Editing a minibinder against chemotaxis protein CheW

The target is chemotaxis protein CheW from a Gammaproteobacteria bacterium, possibly a single domain of it.

Target sequence: MTERVTEIYSLLVPLVDARLIIPRGCVAEVIGFQAPSEMTGAPPWYIGTVPWNGKAVPLVSFEGACGQMIPPASGRSRIVILHCLGTRIEGGNFAIVSQGFPQLVRVSSDVLRPDNSRVFEERAPVICQVRMVNETPLVPDLERLEEMIADETTITG

Starting binder: RFADFFRALENIKSPNPEEFISEAIDFLFEILSEAAEEGEDEEEIDRIAYRLLKAIFRKYRRLRQ

Modelled complex:
Amino acid sequence: MTERVTEIYSLLVPLVDARLIIPRGCVAEVIGFQAPSEMTGAPPWYIGTVPWNGKAVPLVSFEGACGQMIPPASGRSRIVILHCLGTRIEGGNFAIVSQGFPQLVRVSSDVLRPDNSRVFEERAPVICQVRMVNETPLVPDLERLEEMIADETTITG
Amino acid sequence: RFADFFRALENIKSPNPEEFISEAIDFLFEILSEAAEEGEDEEEIDRIAYRLLKAIFRKYRRLRQ
């Protein structure tokens, strides 16, 4: 008997002017927004750390990492905890701020196509834009984000 | 698995970026099906999917330049 994977579950993570699409297995948890512990000398997109699962998890603004205006937190804001794909972040997790609760979607081969309507800067942590029914979410470069975070994390402790 | 995928990806000989992406995505889901048959859980399957998608879209972008 052959087991076929024809779709994967993903989360649509709302931002101010875009949505990210991330496979569900890459997301550890979605929690309510809480003010992070700030880091002295970090760039604005590296907002700080938040407590999760007994550890301090880096929290970043995806918009800020792309060089855009960092949205202010609101009552709709959430924190999306992600599993690291690499090993450079101690503890194996980092987080991004969302502007609403992520929605679960199914992604099949029929809808997994690039959309070329937007051009992204070379260093932006975006792999591509993909086409879904009536929206075109961004696939974030999670590995690039992890490297950006690791480069800014102070080890002088 | 990744080495085999990357070799297969390089063997897609379409000069057309749109034909390349179609072939590559179909092959991606074949790889995910193999992982499921081998008993990999959702976290591992999704991690595989993400990494393969990244490789596919990077090659797609190069083909469109």

All structures and effects on binding here are computed predictions, presumably reasonable but not measured.

1. F29L and S33T in binder helix 2, with Y60F in helix 3, rank far worse than the start. F29 lies against target V5, T6, E7, S108 and S109; the smaller leucine reaches I8 but gives up the last three. T33 keeps serine's contacts, while F60 lacks the hydroxyl to hydrogen-bond with target N116. Binder F57 also leaves target P114 and I127, so several losses could contribute.

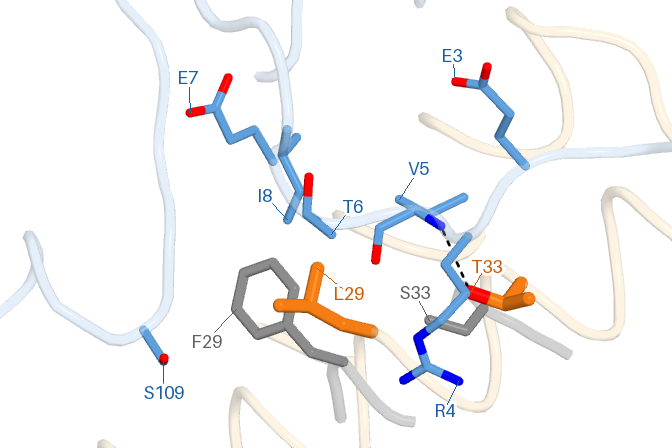
F29L and S33T near target V5, T6 and S109, with old side chains gray, new ones orange and target residues blue. Dashes in these pictures mark polar contacts in a single prediction; the text goes by what most predictions agree on, which may be fewer bonds.

2. With S14T in a loop, D26S in helix 2 and Y50H in helix 3, predicted binding is stronger, and this becomes the running best. Neither T14 nor S26 steadily touches the target. H50 covers less surface than tyrosine but retains target L85 and a hydrogen bond to the L142 backbone. Binder E43 now reaches target H83, and binder L53 meets target V139, so the smaller ring may let helix 3 settle better.

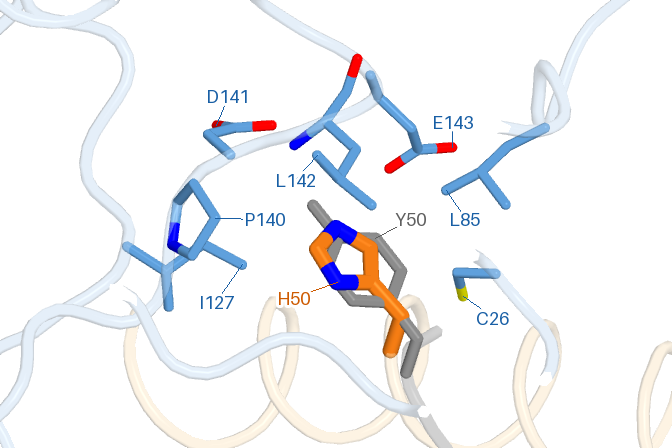
Y50H among target L85, I127, P140 and L142.

3. E37Y in helix 2 and H50V leave the ranking about the same and are not kept. Y37 trades target T2 for M1. Valine cannot donate histidine's hydrogen bond to target L142, but it rests against P23 and L85. Nonpolar contact may make up for the missing bond.

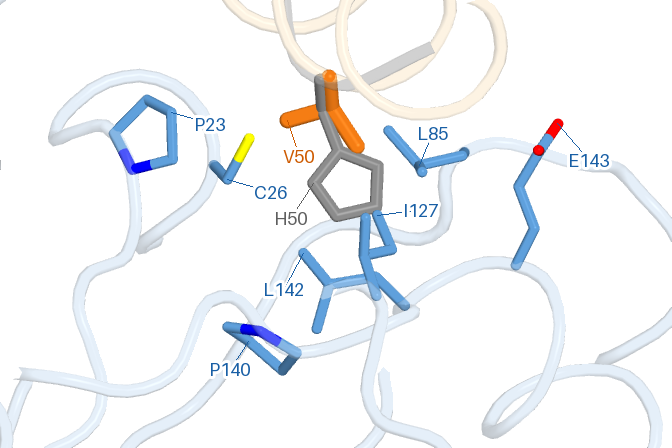
H50V beside target P23, L85 and L142.

4. The predicted effect of A36E in helix 2 and R51W in helix 3 is neutral, so the running best stands. E36 touches target V5 but brings a negative charge near target E3. W51 stays against target L85, loses the bond to its backbone, and replaces the E143 salt bridge with a hydrogen bond. Gains and costs may roughly cancel.

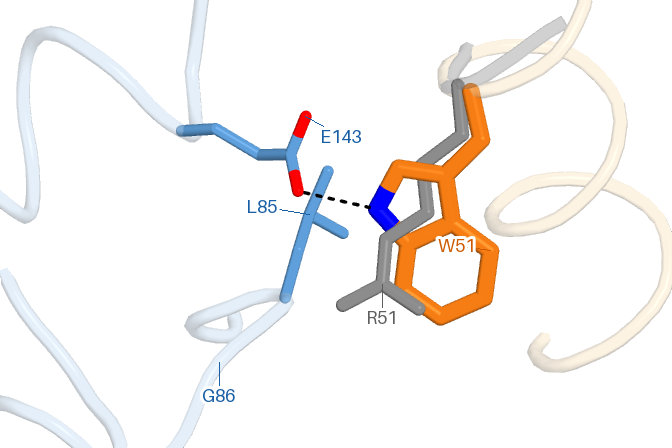
R51W next to target L85, G86 and E143.

5. A variant with S33F, R51A and the helix 3 edit R61G underperforms in silico. Each edit removes a hydrogen bond to the target backbone, at V5, L85 and I127 respectively, and alanine also forfeits the salt bridge to target E143. Binder F29 and L32 come away from target V5, perhaps displaced by the bulky F33.

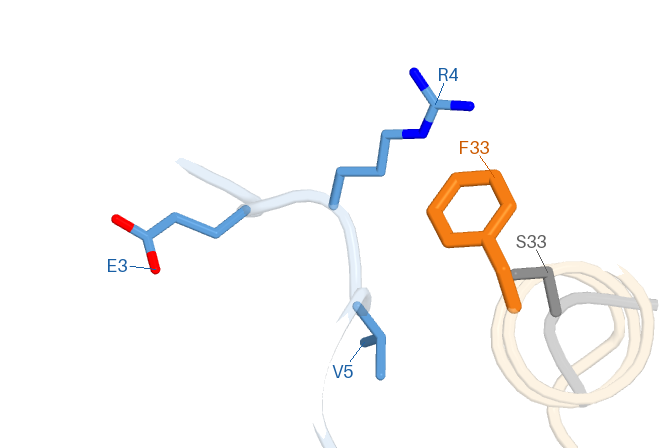
S33F alongside target E3, R4 and V5.

6. E18Q in helix 2 and R64K in helix 3 are expected to leave affinity about unchanged, and neither carries forward. Binder position 18 only grazes target P114, whether acid or amide. Lysine keeps arginine's contact with target N116 and adds a hydrogen bond, with no evident net benefit.

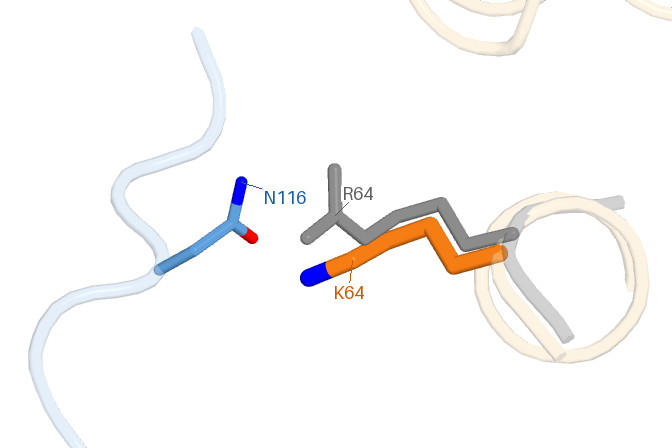
R64K with target N116.

7. F29D, S33Q and the helix 3 edit F57Q rank far worse. The binder cannot be placed reliably, so there are no new contacts to read. In the running best, F29 covers target V5 to E7, S108 and S109, and F57 meets target P114, I127 and C128. Making both rings polar plausibly removes much of the hydrophobic anchoring.

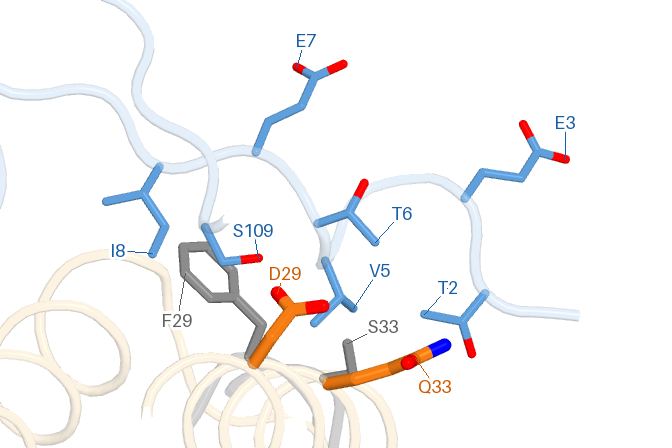
F29D and S33Q with target V5, T6, E7 and S109.

8. Predicted binding is far weaker with I21L in helix 2, D46W in helix 3 and R51E. Again the binder's placement is uncertain, leaving only the old contacts as clues. D46 sits against target P23 and bonds to the G25 backbone, where tryptophan may not fit. E51 would turn attraction to target E143 into repulsion, while I21L is a milder change beside target P114.

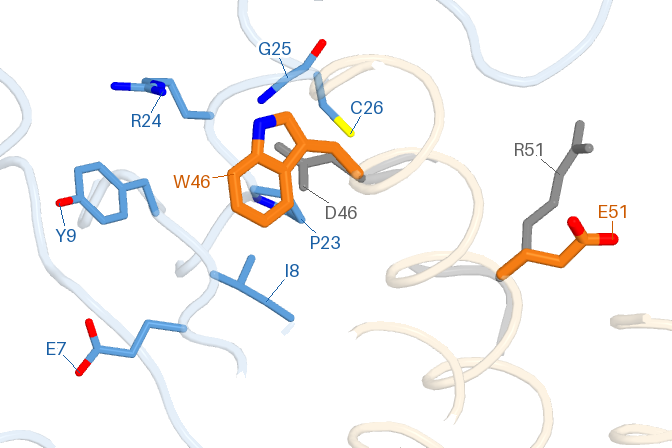
D46W and R51E, shown with target P23, R24 and G25.

9. L32Y in helix 2, with L53Y and R61F in helix 3, has a negative predicted effect. Y32 adds target I8 to V5, Y53 moves from target V139 to P23 and L112, and F61 exchanges a bond to the target I127 backbone for contact with P114 and C128. The rings all find surface to touch, but apparently not enough to repay what they replace.

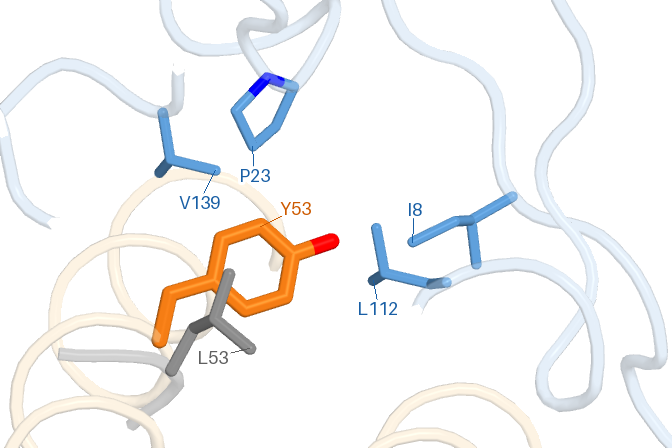
L53Y among target I8, P23, L112 and V139.

10. L32A and the helix 3 edit R47K outperform the running best in silico and are carried forward. Alanine still reaches target V5, and binder F29 extends to target I8. Lysine keeps arginine's contact with target L85 while donating a hydrogen bond to the C84 backbone. Either that bond or the reduced bulk could help; the variant does not separate them.

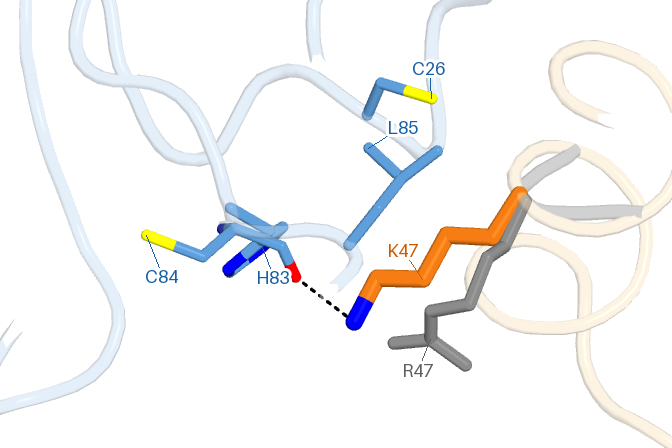
R47K near target H83, C84 and L85.

11. R51T, Y60L and R64L are expected to reduce affinity. None of the shorter side chains holds a steady contact. Binder position 51 loses target L85 and E143, position 60 loses target P114 and N116, and position 64 also lets go of N116. Helix 3 seems to need reach and polar tips at some of these sites.

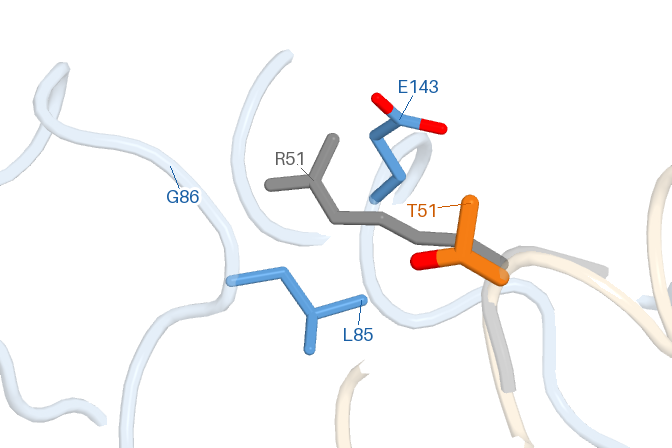
R51T with target L85, G86 and E143.

12. For D46T, K47R and F57Y, the predicted effect is strongly negative. T46 stays beside target P23 and G25 but loses aspartate's backbone hydrogen bond. Restoring R47 removes the bond to target C84 and most contact with L85. Y57 retains target I127 and C128 but leaves P114, possibly because its hydroxyl suits this nonpolar patch poorly.

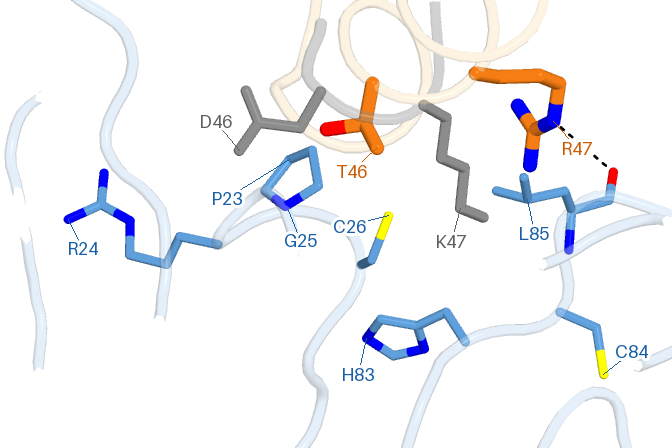
D46T and K47R beside target P23, G25, C84 and L85.

13. I21F with R51I ranks about level with the running best and is not adopted. F21 adds target R113 to isoleucine's P114 contact. I51 merely brushes target L85 and E143, without arginine's hydrogen bond or salt bridge. Either a gain offsets a loss, or R51 matters less than its contacts suggest.

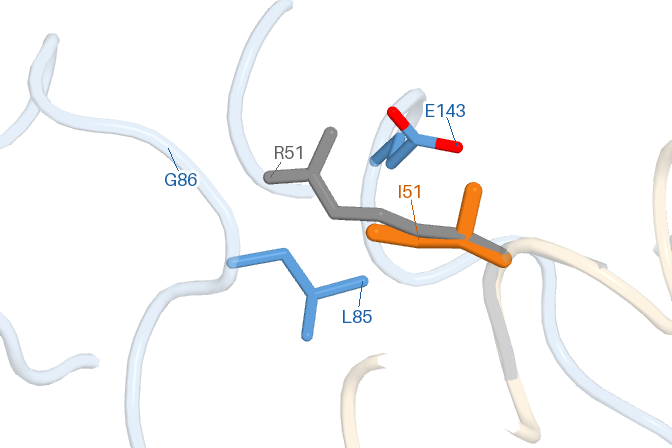
R51I near target L85, G86 and E143.

14. Combining F29D, E37Y and R51Q weakens predicted binding. D29 hydrogen-bonds to target S109 but abandons the V5 to I8 stretch that phenylalanine covers, and binder S33 loses its bond to target V5. Y37 has no steady partner, and Q51 keeps target L85 without the E143 salt bridge. The new polar bonds appear not to repay these losses.

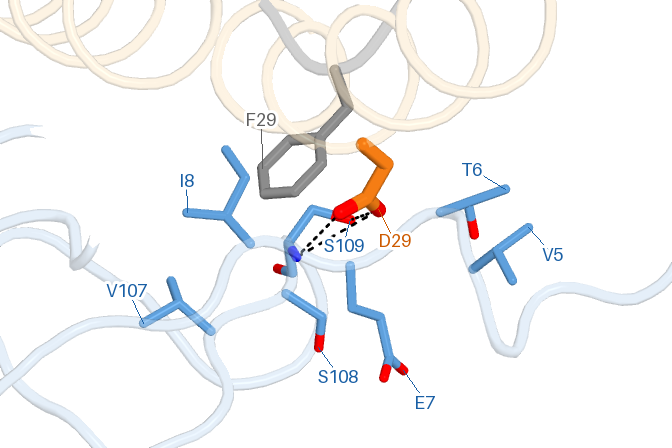
F29D with target V5 to I8, S108 and S109.

15. E18Y, L53V and F57Y underperform by a wide margin in silico. No dependable bound arrangement emerges, so the cause is uncertain. Valine may fall short of target V139, which L53 touches, and it favors helices less than leucine does. Both variants containing F57Y so far fall steeply, which casts suspicion on its hydroxyl without isolating it.

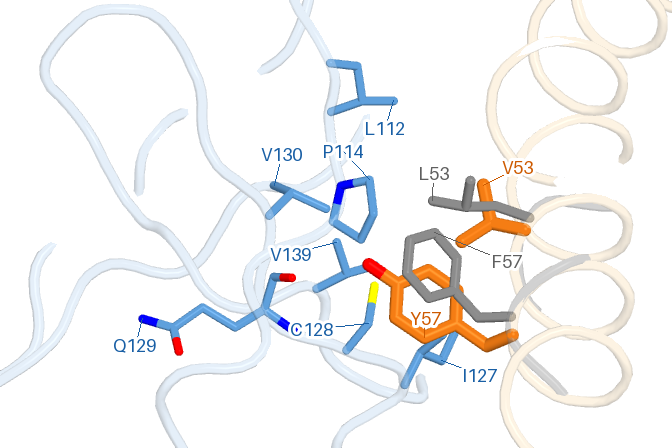
F57Y and L53V, laid onto the running best's pose, near target P114, I127, C128 and V139.

16. E18M, I21F and F57M are expected to enhance affinity, and this variant becomes the running best. M18 rests on target P114, which glutamate only skims, and F21 spreads over target L112, R113 and P114. M57 gives up P114 but keeps target I127 and C128. Helix 2 seems to take over covering the proline, while flexible methionine keeps position 57 nonpolar.

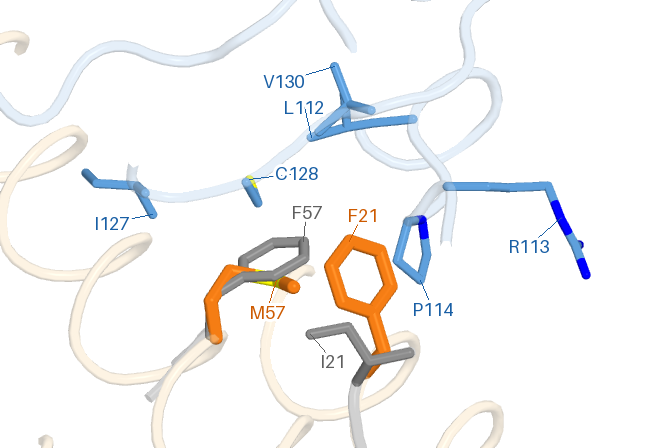
F57M and I21F around target L112, R113, P114, I127 and C128.

17. With E37Y, K47Y and Y60L, the design ranks far worse. Y37 adds target E3 to T2. Y47 stays on target L85 but lacks lysine's bond to the C84 backbone. L60 loses target P114 and N116, and binder R64 leaves N116 too. Since E37Y also appears in a neutral variant, the other two edits are likelier causes.

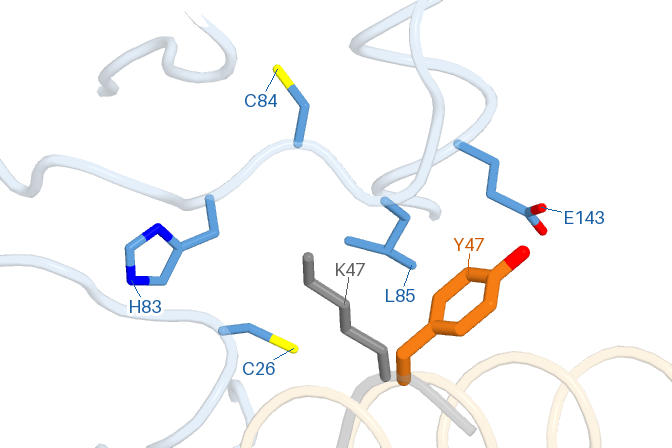
K47Y beside target H83, C84 and L85.

18. F21A and R64I give weaker predicted binding. Alanine keeps target P114 but cannot span L112 and R113, and I64 hardly reaches target N116. Farther along helix 2, binder F29 and A32 lose target V5, suggesting that the F21 ring may help position the whole helix.

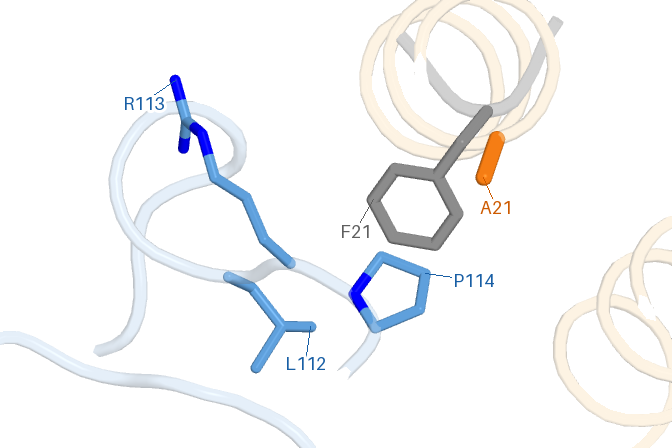
F21A with target L112, R113 and P114.

The overall best is variant 16, which ranks far better than the start and has a confidently predicted interface. It carries S14T, E18M, I21F, D26S, L32A, R47K, Y50H and F57M.

Final binder: RFADFFRALENIKTPNPMEFFSEAISFLFEIASEAAEEGEDEEEIDKIAHRLLKAIMRKYRRLRQ

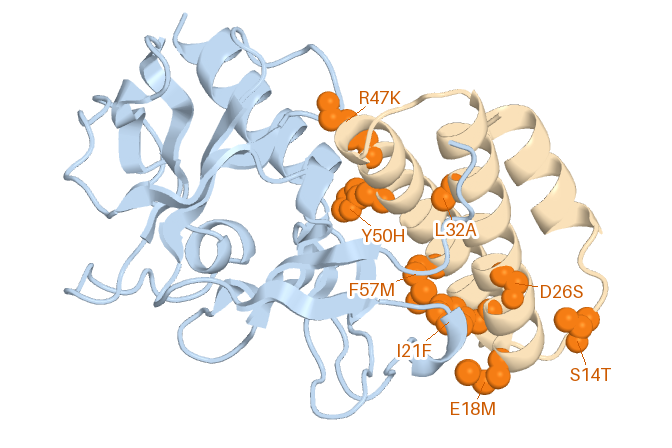
The final complex, with the target pale blue, the binder pale orange and side chains that differ from the start as orange spheres.

Every variant combines edits, so preferences at single positions are inferences. On binder helix 2, the predictions favor broad nonpolar coverage: M18 and F21 around target P114, and F29 across target V5 to I8, S108 and S109. Small residues, A32 and S33, suit the approach to target V5.

On helix 3, they favor hydrogen bonds to the target backbone, from binder D46 to G25, K47 to C84, H50 to L142 and R61 to I127, although valine seems tolerated at 50. Binder L53 and M57 supply nonpolar contact with target V139, I127 and C128, while binder Y60 and a long basic residue at 64 hold target N116. Salt bridges join binder E42 to target R24 and binder K54 to target D141 and E143, though neither position is edited. Binder R51 also pairs with E143 but appears partly replaceable.

The predictions disfavor combinations that shrink F21 or F29, put polar groups at 57, replace D46 or Y60, add rings at 32, 33 or 53, or point an acid at target E143.